Substitutions in a minibinder against ribose-phosphate pyrophosphokinase 1

The target is ribose-phosphate pyrophosphokinase 1 (prs1) from Archaeoglobus fulgidus.

Target sequence: MVILVGGTNGLMALKVAKISGLPLCYSHVDRYPDGEKYFRFASNIDGEDVVIFNSMHPNPDEIIFETLLIAETAYSNGARSVTCVFPYFAYARSLDTVKGEALPIKTVVKVLKAAGVKKIITVDFHLQENVFGVEHVDLTGMEKLAEYCLEEFSDSFTVLAPDEKAAFWAEKFAAKANCDVVALRKIRIDAENVIIDDLRTGVEGDVVIVDDIVSTGGTVCQAARIAKRAGARRVFVACTHAILARDAMMRILESGIEDIVSTDTILSPVSHVSVADVIASALS

Starting binder sequence: SPEDKIEELLQLIEKLIDRIEKLAEKIKGDPRELLKEIYELAEAIWRLFDELLKLGNPDIAEEVLQLAEAIMDLMEEIYRLLRQGSPEKLRDKIKRLAELIQTLADKLEQLS

Computed backbone of the complex, before any changes:
């Protein structure tokens, strides 16, 4: 088993190789003058089980195509198998569509299978089910995030899930932190709009809002306002995947959120919690 | 070409460091503007790591691994100091970051 370092979030591949003791293989990735992607293995991978790291952010379409190109090239050069680690897996927003709407996760899964990907490893996959039709291992960063929050944010807090779906991750976090969980309920206004219902009980002391993904920050800012109205002293955010549009950090800070932390599935100024050890353990 | 993108990223990082140093010289600099510039700097550095690793050079990959922990730890310290409202204390950390990036740039020339 060899770890390819030439994908996106190659720092994660390096960290995982160092922790696991697995050998590295190298590649050259470039573009032709017309913009077509170029790929070549720079290491001999004949007879090897190749592990590809490709976090699907910020350019998910390019990264998906790159993954397909690498997987096919690995098999053409004698690879025995291809495993893909997607620390962040894009296009996992929903399985529900309206008439005429694309379901991109179905397309992505189909092409990954066609490229011969045998196993997929993710961290806190948003859909919480196996949609891949191949072996899928979903890991969690929630225990590592909980440890960080206890050490760096507060030694005592309540966990707040911004909706019932987020409760899945919030419960994992809270089990490690040995604390209570409160879940907010979203009220659907129409097909495209939801709001978060007020808390039915008070909250005292510090609160950590927990979710898998923070993108624009709107949901966590709304949850923070609700927690403050319910009596919270300080409000923090912990998430696995901090997508954070440029203005999301400003919005979060202006909302009165004390601090935010994420894992390194997406690198950012707040990606202080590494999941490299969790991923390394899954490859052993 | 990856070499052209790497040069662009190094130039961008140098400009971001200079802007951040100037903002941090103010006694009461605007922490929101500093936060925005720190976010952009971090993105540029991590993009630089990815482009370097795409070159397929084991010696470059070793340099990235050796410096990445120090650079990441330093970015965390810078973020925390900014959150504490201590932009004056940022100056030494930003200077150290500039030195680490320059060390990486110098080693890249030696390996090319």
């Amino acid at each position: 088993m060899v770890i390819l370092v030439g994908g996106t979030n190659g720092l994660m591949a390096l960290k995982v190789a160092k922790i696991s003791g697995l050998p590295l293989c190298y590649s050259h990735v470039d573009r032709y003058p017309d913009g077509e992607k170029y790929f070549r293995f720079a290491s001999n991978i004949d007879g090897e089980d190749v592990v590809i790291f490709n976090s699907m952010h910020p350019n998910p379409d390019e990264i998906i195509f790159e993954t397909l190109l690498i997987a096919e090239t690995a098999y053409s050069n004698g690879a025995r198998s291809v495993t893909c680690v997607f620390p962040y897996f894009a296009y996992a927003r929903s399985l529900d569509t309206v008439k005429g709407e694309a379901l991109p996760i179905k397309t992505v899964v189909k092409v990954l299978k066609a490229a011969g990907v045998k196993k997929i490893i993710t961290v806190d996959f948003h859909l919480q089910e196996n949609v891949f039709g191949v072996e899928h291992v979903d890991l969690t960063g929630m225990e590592k995030l909980a440890e960080y929050c206890l050490e760096e944010f507060s030694d005592s807090f309540t966990v707040l899930a911004p909706d019932e779906k987020a409760a899945f991750w919030a419960e994992k976090f809270a089990a490690k932190a040995n604390c209570d969980v409160v879940a907010l309920r979203k009220i659907r206004i129409d097909a495209e709009n939801v709001i978060i219902d007020d808390l039915r009980t008070g909250v005292e002391g510090d609160v950590v809002i927990v979710d898998d993904i923070v993108s624009t920050g709107g949901t966590v800012c709304q949850a923070a306002r609700i927690a403050k109205r319910a009596g919270a002293r300080r409000v923090f955010v912990a998430c696995t995947h901090a997508i954070l549009a440029r203005d999301a950090m400003m919005r979060i800070l202006e909302s009165g959120i004390e601090d935010i932390v994420s894992t390194d599935t997406i690198l950012s100024p707040v990606s202080h919690v590494s999941v490299a050890d969790v991923i390394a353990s899954a490859l052993s | 070409s990856p070499e052209d993108k790497i040069e662009e990223l190094l130039q961008l990082i140098e400009k971001l460091i200079d802007r951040i140093e100037k903002l941090a010289e103010k006694i009461k600099g605007d922490p929101r503007e500093l936060l925005k510039e720190i976010y952009e700097l971090a993105e540029a550095i991590w993009r630089l790591f990815d482009e370097l690793l795409k070159l397929g050079n084991p010696d470059i990959a070793e340099e990235v691994l050796q410096l990445a922990e120090a650079i990441m730890d330093l970015m965390e310290e810078i973020y925390r100091l900014l959150r504490q409202g201590s932009p004056e204390k940022l100056r030494d950390k930003i200077k150290r970051l500039a030195e680490l990036i320059q060390t990486l740039a110098d080693k890249l020339e030696q390996l090319s």

All structures and effects on binding are computed, not measured.

1. Changing binder methionine 75 to phenylalanine and leucine 82 to alanine gives a variant predicted to gain affinity. Neither helix 3 position holds a target contact before or after, so the benefit may be indirect. Elsewhere, binder Lys5 and Lys36 gain salt bridges to target Asp30 and Asp247, respectively. This design becomes the parent sequence.

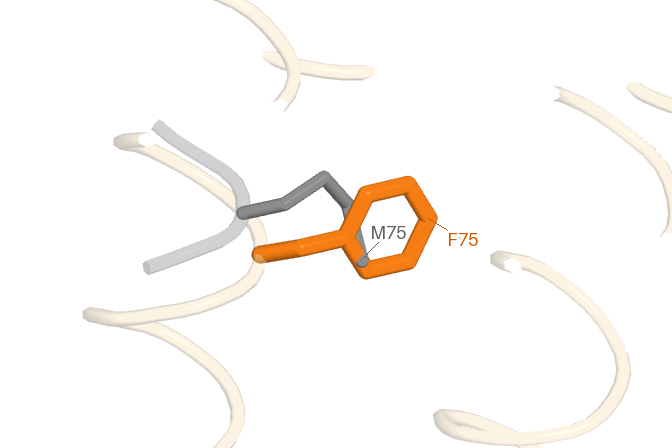
Methionine 75 to phenylalanine, with no target residue near enough to draw; close-ups show old side chains gray, new ones orange and target residues blue. In every panel, a dashed line is a polar contact in that particular model; the text counts only contacts that most of the models share.

2. With methionine 72 to leucine and phenylalanine 75 to leucine, affinity is estimated to be slightly lower than the parent's. Binder residue 72, in helix 3, trades glancing contacts with target Leu267 and Ser271 for equally faint ones with Leu11 and Lys15, while residue 75 stays unengaged. Both recently gained salt bridges disappear, which may explain the decline. The parent is retained.

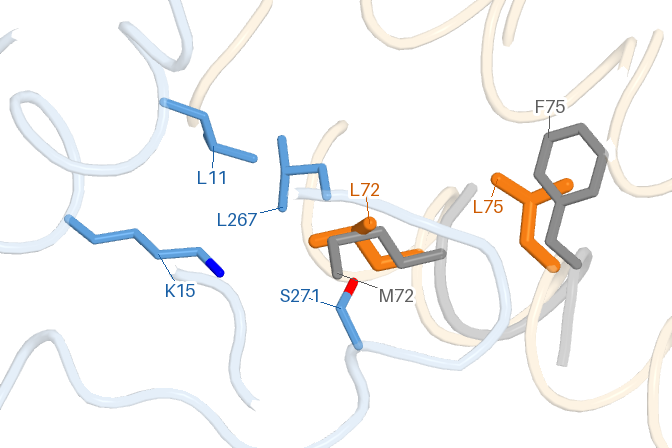
Methionine 72 and phenylalanine 75 to leucine, with target Leu11, Lys15, Leu267 and Ser271.

3. Combining tryptophan 46 to tyrosine, methionine 72 to phenylalanine and phenylalanine 75 to leucine leaves predicted affinity about as it is. In binder helix 2, the smaller ring of Tyr46 still rests against target Leu267 and Ser268. Binder Phe72 reaches target Leu11 and Leu267, but the added hydrophobic contact brings no net benefit in this combination, which is set aside.

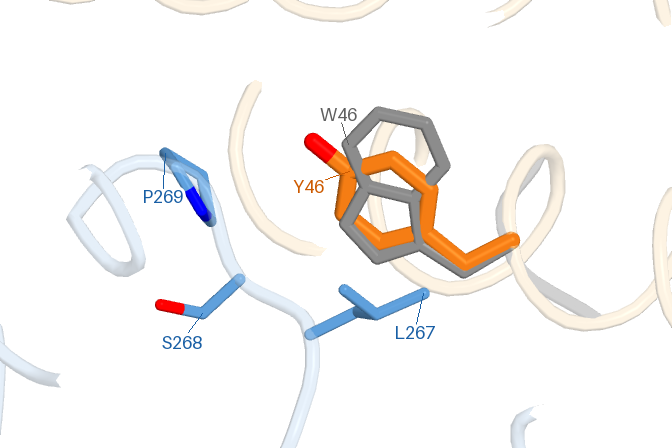
Tryptophan 46 to tyrosine, with target Leu267, Ser268 and Pro269.

4. With aspartate 50 to asparagine and lysine 54 to glutamine in place, the binder is expected to underperform the parent sequence. In helix 2, residue 50 shifts its hydrogen bonds from the backbone of target Asn9 and Gly10 to that of Gly6, Gly7 and Gly10. Residue 54 keeps its backbone pairing with target Val29. A carboxylate may suit this loop's backbone amides better, although the two lost charges are not tested separately. Neither substitution is kept.

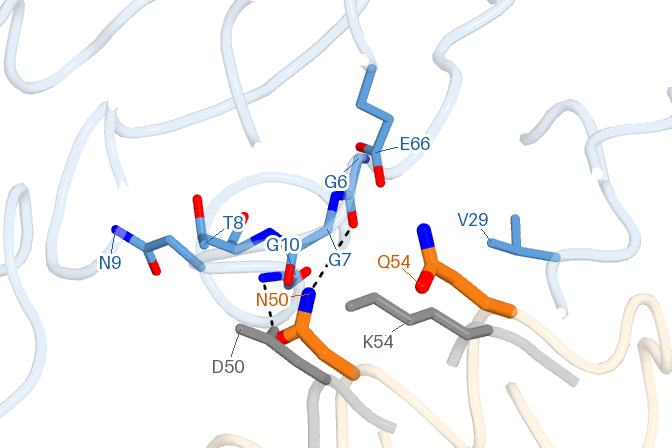
Aspartate 50 to asparagine and lysine 54 to glutamine, with target Gly6 through Gly10 and Val29.

5. The variant carrying leucine 35 to phenylalanine, glutamate 43 to methionine and phenylalanine 75 to leucine is predicted to keep its affinity. On binder helix 2, the larger Phe35 adds target Leu253 to an existing contact with Met250, and Met43 newly grazes target Leu267 and Ser268. Loss of the salt bridge to target Asp247 may offset these additions. The parent stands.

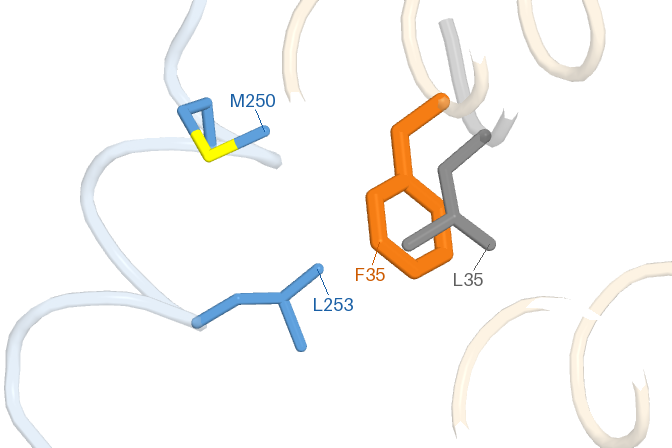
Leucine 35 to phenylalanine, with target Met250 and Leu253.

6. For alanine 42 to methionine, methionine 72 to leucine and phenylalanine 75 to leucine, estimated affinity is close to the parent's. Binder residue 42, in helix 2, now reaches target Ser268 as well as Pro269, and binder Leu72 settles against target Leu267. There appears to be room for a longer side chain at 42, but the design is not adopted.

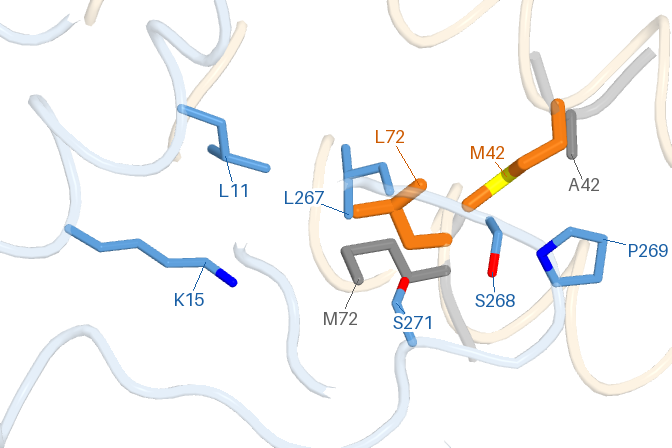
Alanine 42 to methionine and methionine 72 to leucine, with target Leu11, Leu267, Ser268 and Pro269.

7. Pairing tryptophan 46 to tyrosine with methionine 72 to leucine slightly improves predicted affinity. Binder Tyr46 preserves the packing against target Leu267 and Ser268, while Leu72, like the methionine before it, only brushes the target. A new hydrogen bond between binder Glu76 and target His272 may contribute. Neither substitution can be credited alone, and both enter the parent sequence.

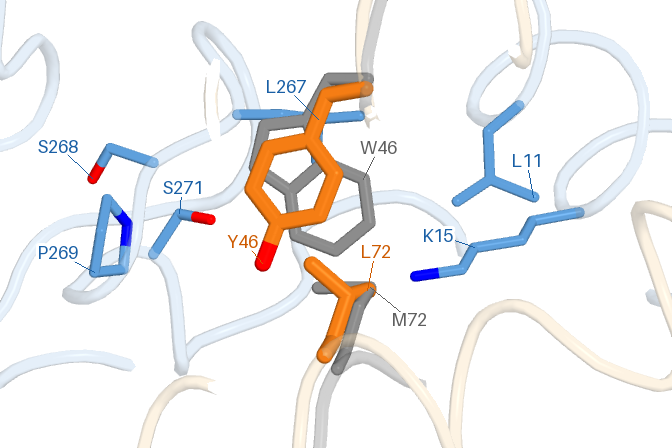
Tryptophan 46 to tyrosine and methionine 72 to leucine, with target Leu11, Lys15, Leu267 and Ser268.

8. With lysine 36 to arginine, tyrosine 39 to isoleucine, alanine 42 to leucine and tyrosine 79 to leucine, the modelled binder probably underperforms the parent. In helix 2, Arg36 forms a salt bridge with target Asp247 and Leu42 stays against target Pro269, but Ile39 loses target Leu244. In helix 3, Leu79 loses target Met249. Removing both rings may leave this hydrophobic patch less well covered. The parent is unchanged.

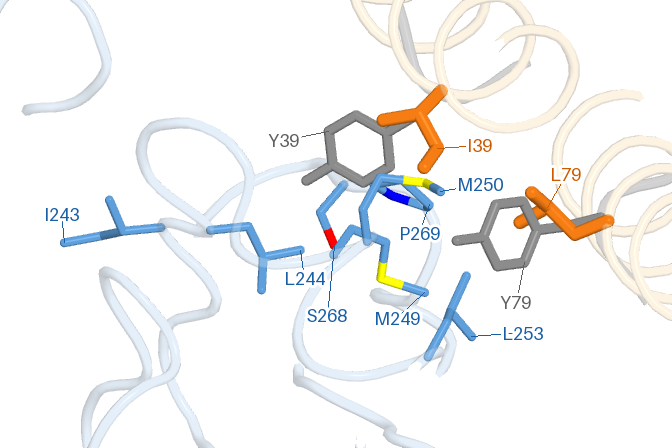
Tyrosine 39 to isoleucine and tyrosine 79 to leucine, with target Leu244, Met249 and Pro269.

9. The variant with glutamate 43 to methionine and phenylalanine 75 to leucine is computed to retain its affinity. Binder Met43 lies against target Ser268, where glutamate has no lasting contact, and residue 75 remains unengaged. Covering a small polar residue may be worth little. Neither substitution is carried forward.

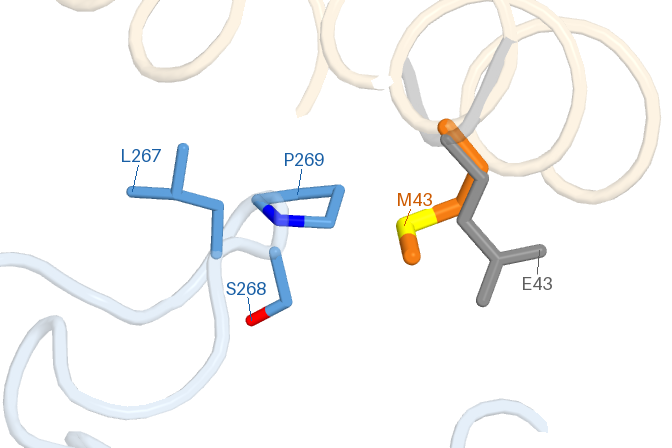
Glutamate 43 to methionine, with target Leu267, Ser268 and Pro269.

10. With lysine 107 to leucine, affinity is estimated to be lower than the parent's. Neither side chain at this helix 4 position engages the target, so direct contacts do not explain the result. The hydrogen bond between binder Glu76 and target His272 disappears, suggesting an indirect effect. Lysine is retained.

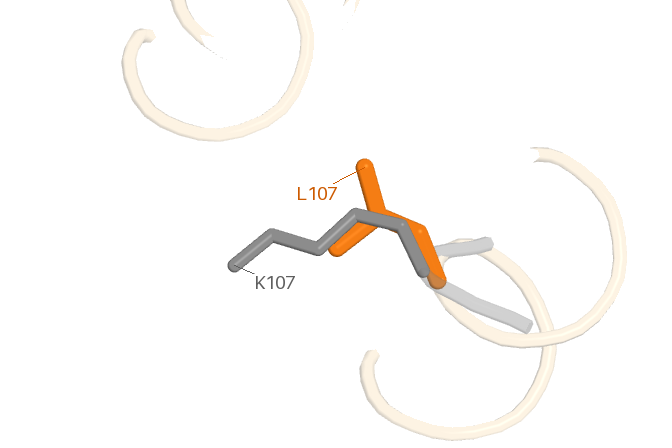
Lysine 107 to leucine, with no target residue near enough to draw.

11. Together, tyrosine 39 to phenylalanine, phenylalanine 75 to leucine, tyrosine 79 to phenylalanine and arginine 80 to glutamine slightly improve predicted affinity. Binder Phe39 keeps target Leu244, Met249 and Pro269 and adds Ser268. Binder Phe79 extends from target Met249 to Pro269 and Val270, and binder Leu75 now skims that proline. Gln80, in helix 3, gives up a hydrogen bond to target Tyr148 and a salt bridge to target Asp259. Rings without hydroxyls may fit this largely nonpolar patch well enough to compensate. All four substitutions join the parent sequence.

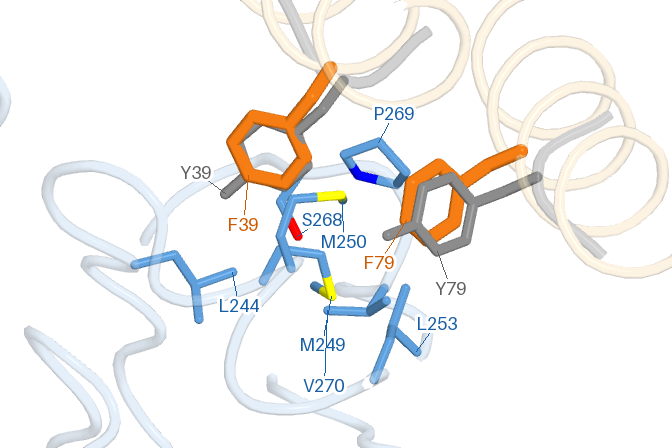
Tyrosines 39 and 79 to phenylalanine, with target Leu244, Met249, Pro269 and Val270.

12. With phenylalanine 39 to isoleucine in place, the binder is predicted to match the parent. The smaller side chain keeps target Met249 but loses Leu244, Ser268 and Pro269, while binder Phe79 gains target Leu253. A ring at 39 thus seems dispensable, at least when 79 is aromatic. The parent keeps phenylalanine.

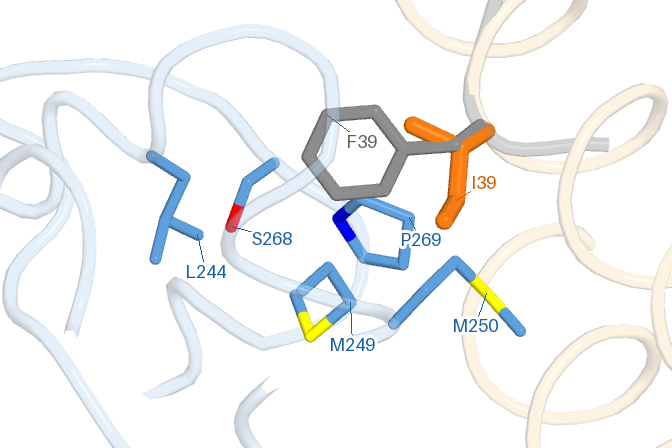
Phenylalanine 39 to isoleucine, with target Leu244, Met249, Ser268 and Pro269.

13. For glutamate 76 to glutamine, the variant is expected to keep its affinity. Either side chain at this helix 3 position lies against target Pro269 and His272 and hydrogen bonds to the histidine, so the charge appears unnecessary. Glutamate stays.

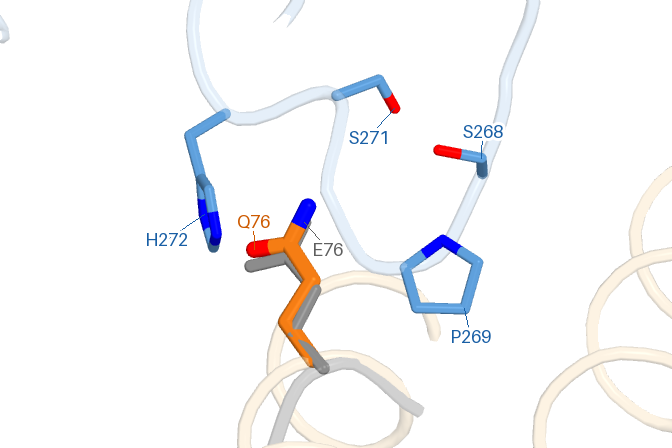
Glutamate 76 to glutamine, with target Pro269 and His272.

14. With phenylalanine 39 to tyrosine and glutamate 43 to methionine, estimated affinity is close to the parent's. Binder Tyr39 holds target Leu244, Met249 and Pro269 but releases Ser268, which binder Met43 picks up. The hydroxyl at 39 appears to be tolerated, and the parent is retained.

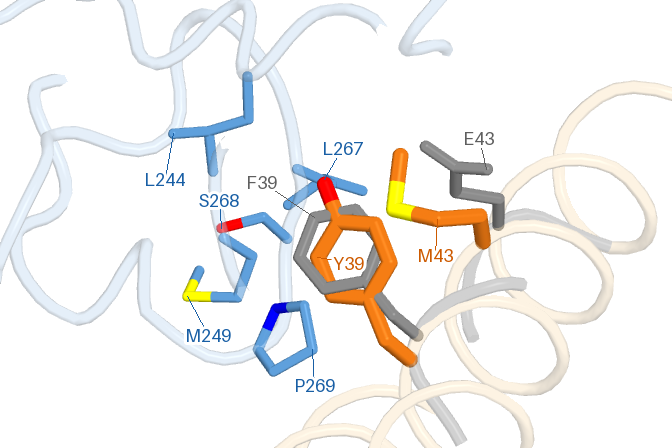
Phenylalanine 39 to tyrosine and glutamate 43 to methionine, with target Leu244, Met249, Ser268 and Pro269.

Design 11 is the best overall, with a confidently modelled interface and predicted binding far better than the starting binder's. It carries Phe39, Tyr46, Leu72, Leu75, Phe79, Gln80 and Ala82.

Final sequence: SPEDKIEELLQLIEKLIDRIEKLAEKIKGDPRELLKEIFELAEAIYRLFDELLKLGNPDIAEEVLQLAEAILDLLEEIFQLARQGSPEKLRDKIKRLAELIQTLADKLEQLS

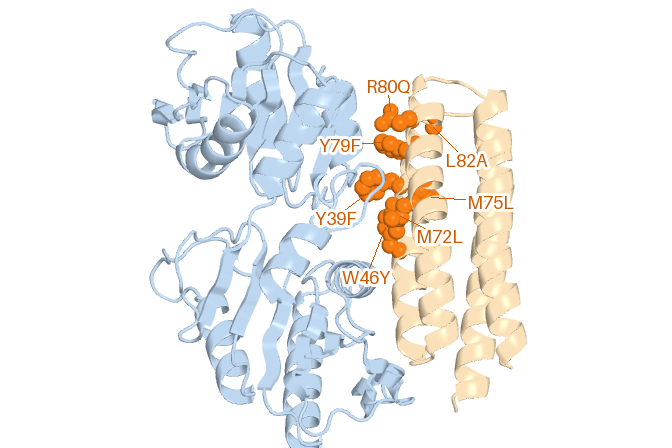
The final complex, with the target pale blue, the binder pale orange and side chains that differ from the start as orange spheres.

The predictions favor hydrophobic binder residues at 39 and 79 over target Met249 and Pro269, probably with a ring at 79, and an aromatic residue at 46 against target Leu267 and Ser268. They also favor keeping binder Asp50 and Lys54 beside the target's Gly6 to Gly10 segment and Val29, while either glutamate or glutamine at 76 can hydrogen bond to target His272.

Other modelled contacts persist but are untested by substitution: binder Leu53 and Leu65 against target Leu14, binder Gly56 pairing with the backbone of target Ser27, and binder Arg83 bridging to target Asp259.

The predictions discourage neutralizing binder positions 50 and 54 together, placing leucine at 107 and, less certainly, removing the rings at both 39 and 79. Designs with extra hydrophobic bulk at 35, 42, 43 or 72 add contacts without a predicted gain in affinity.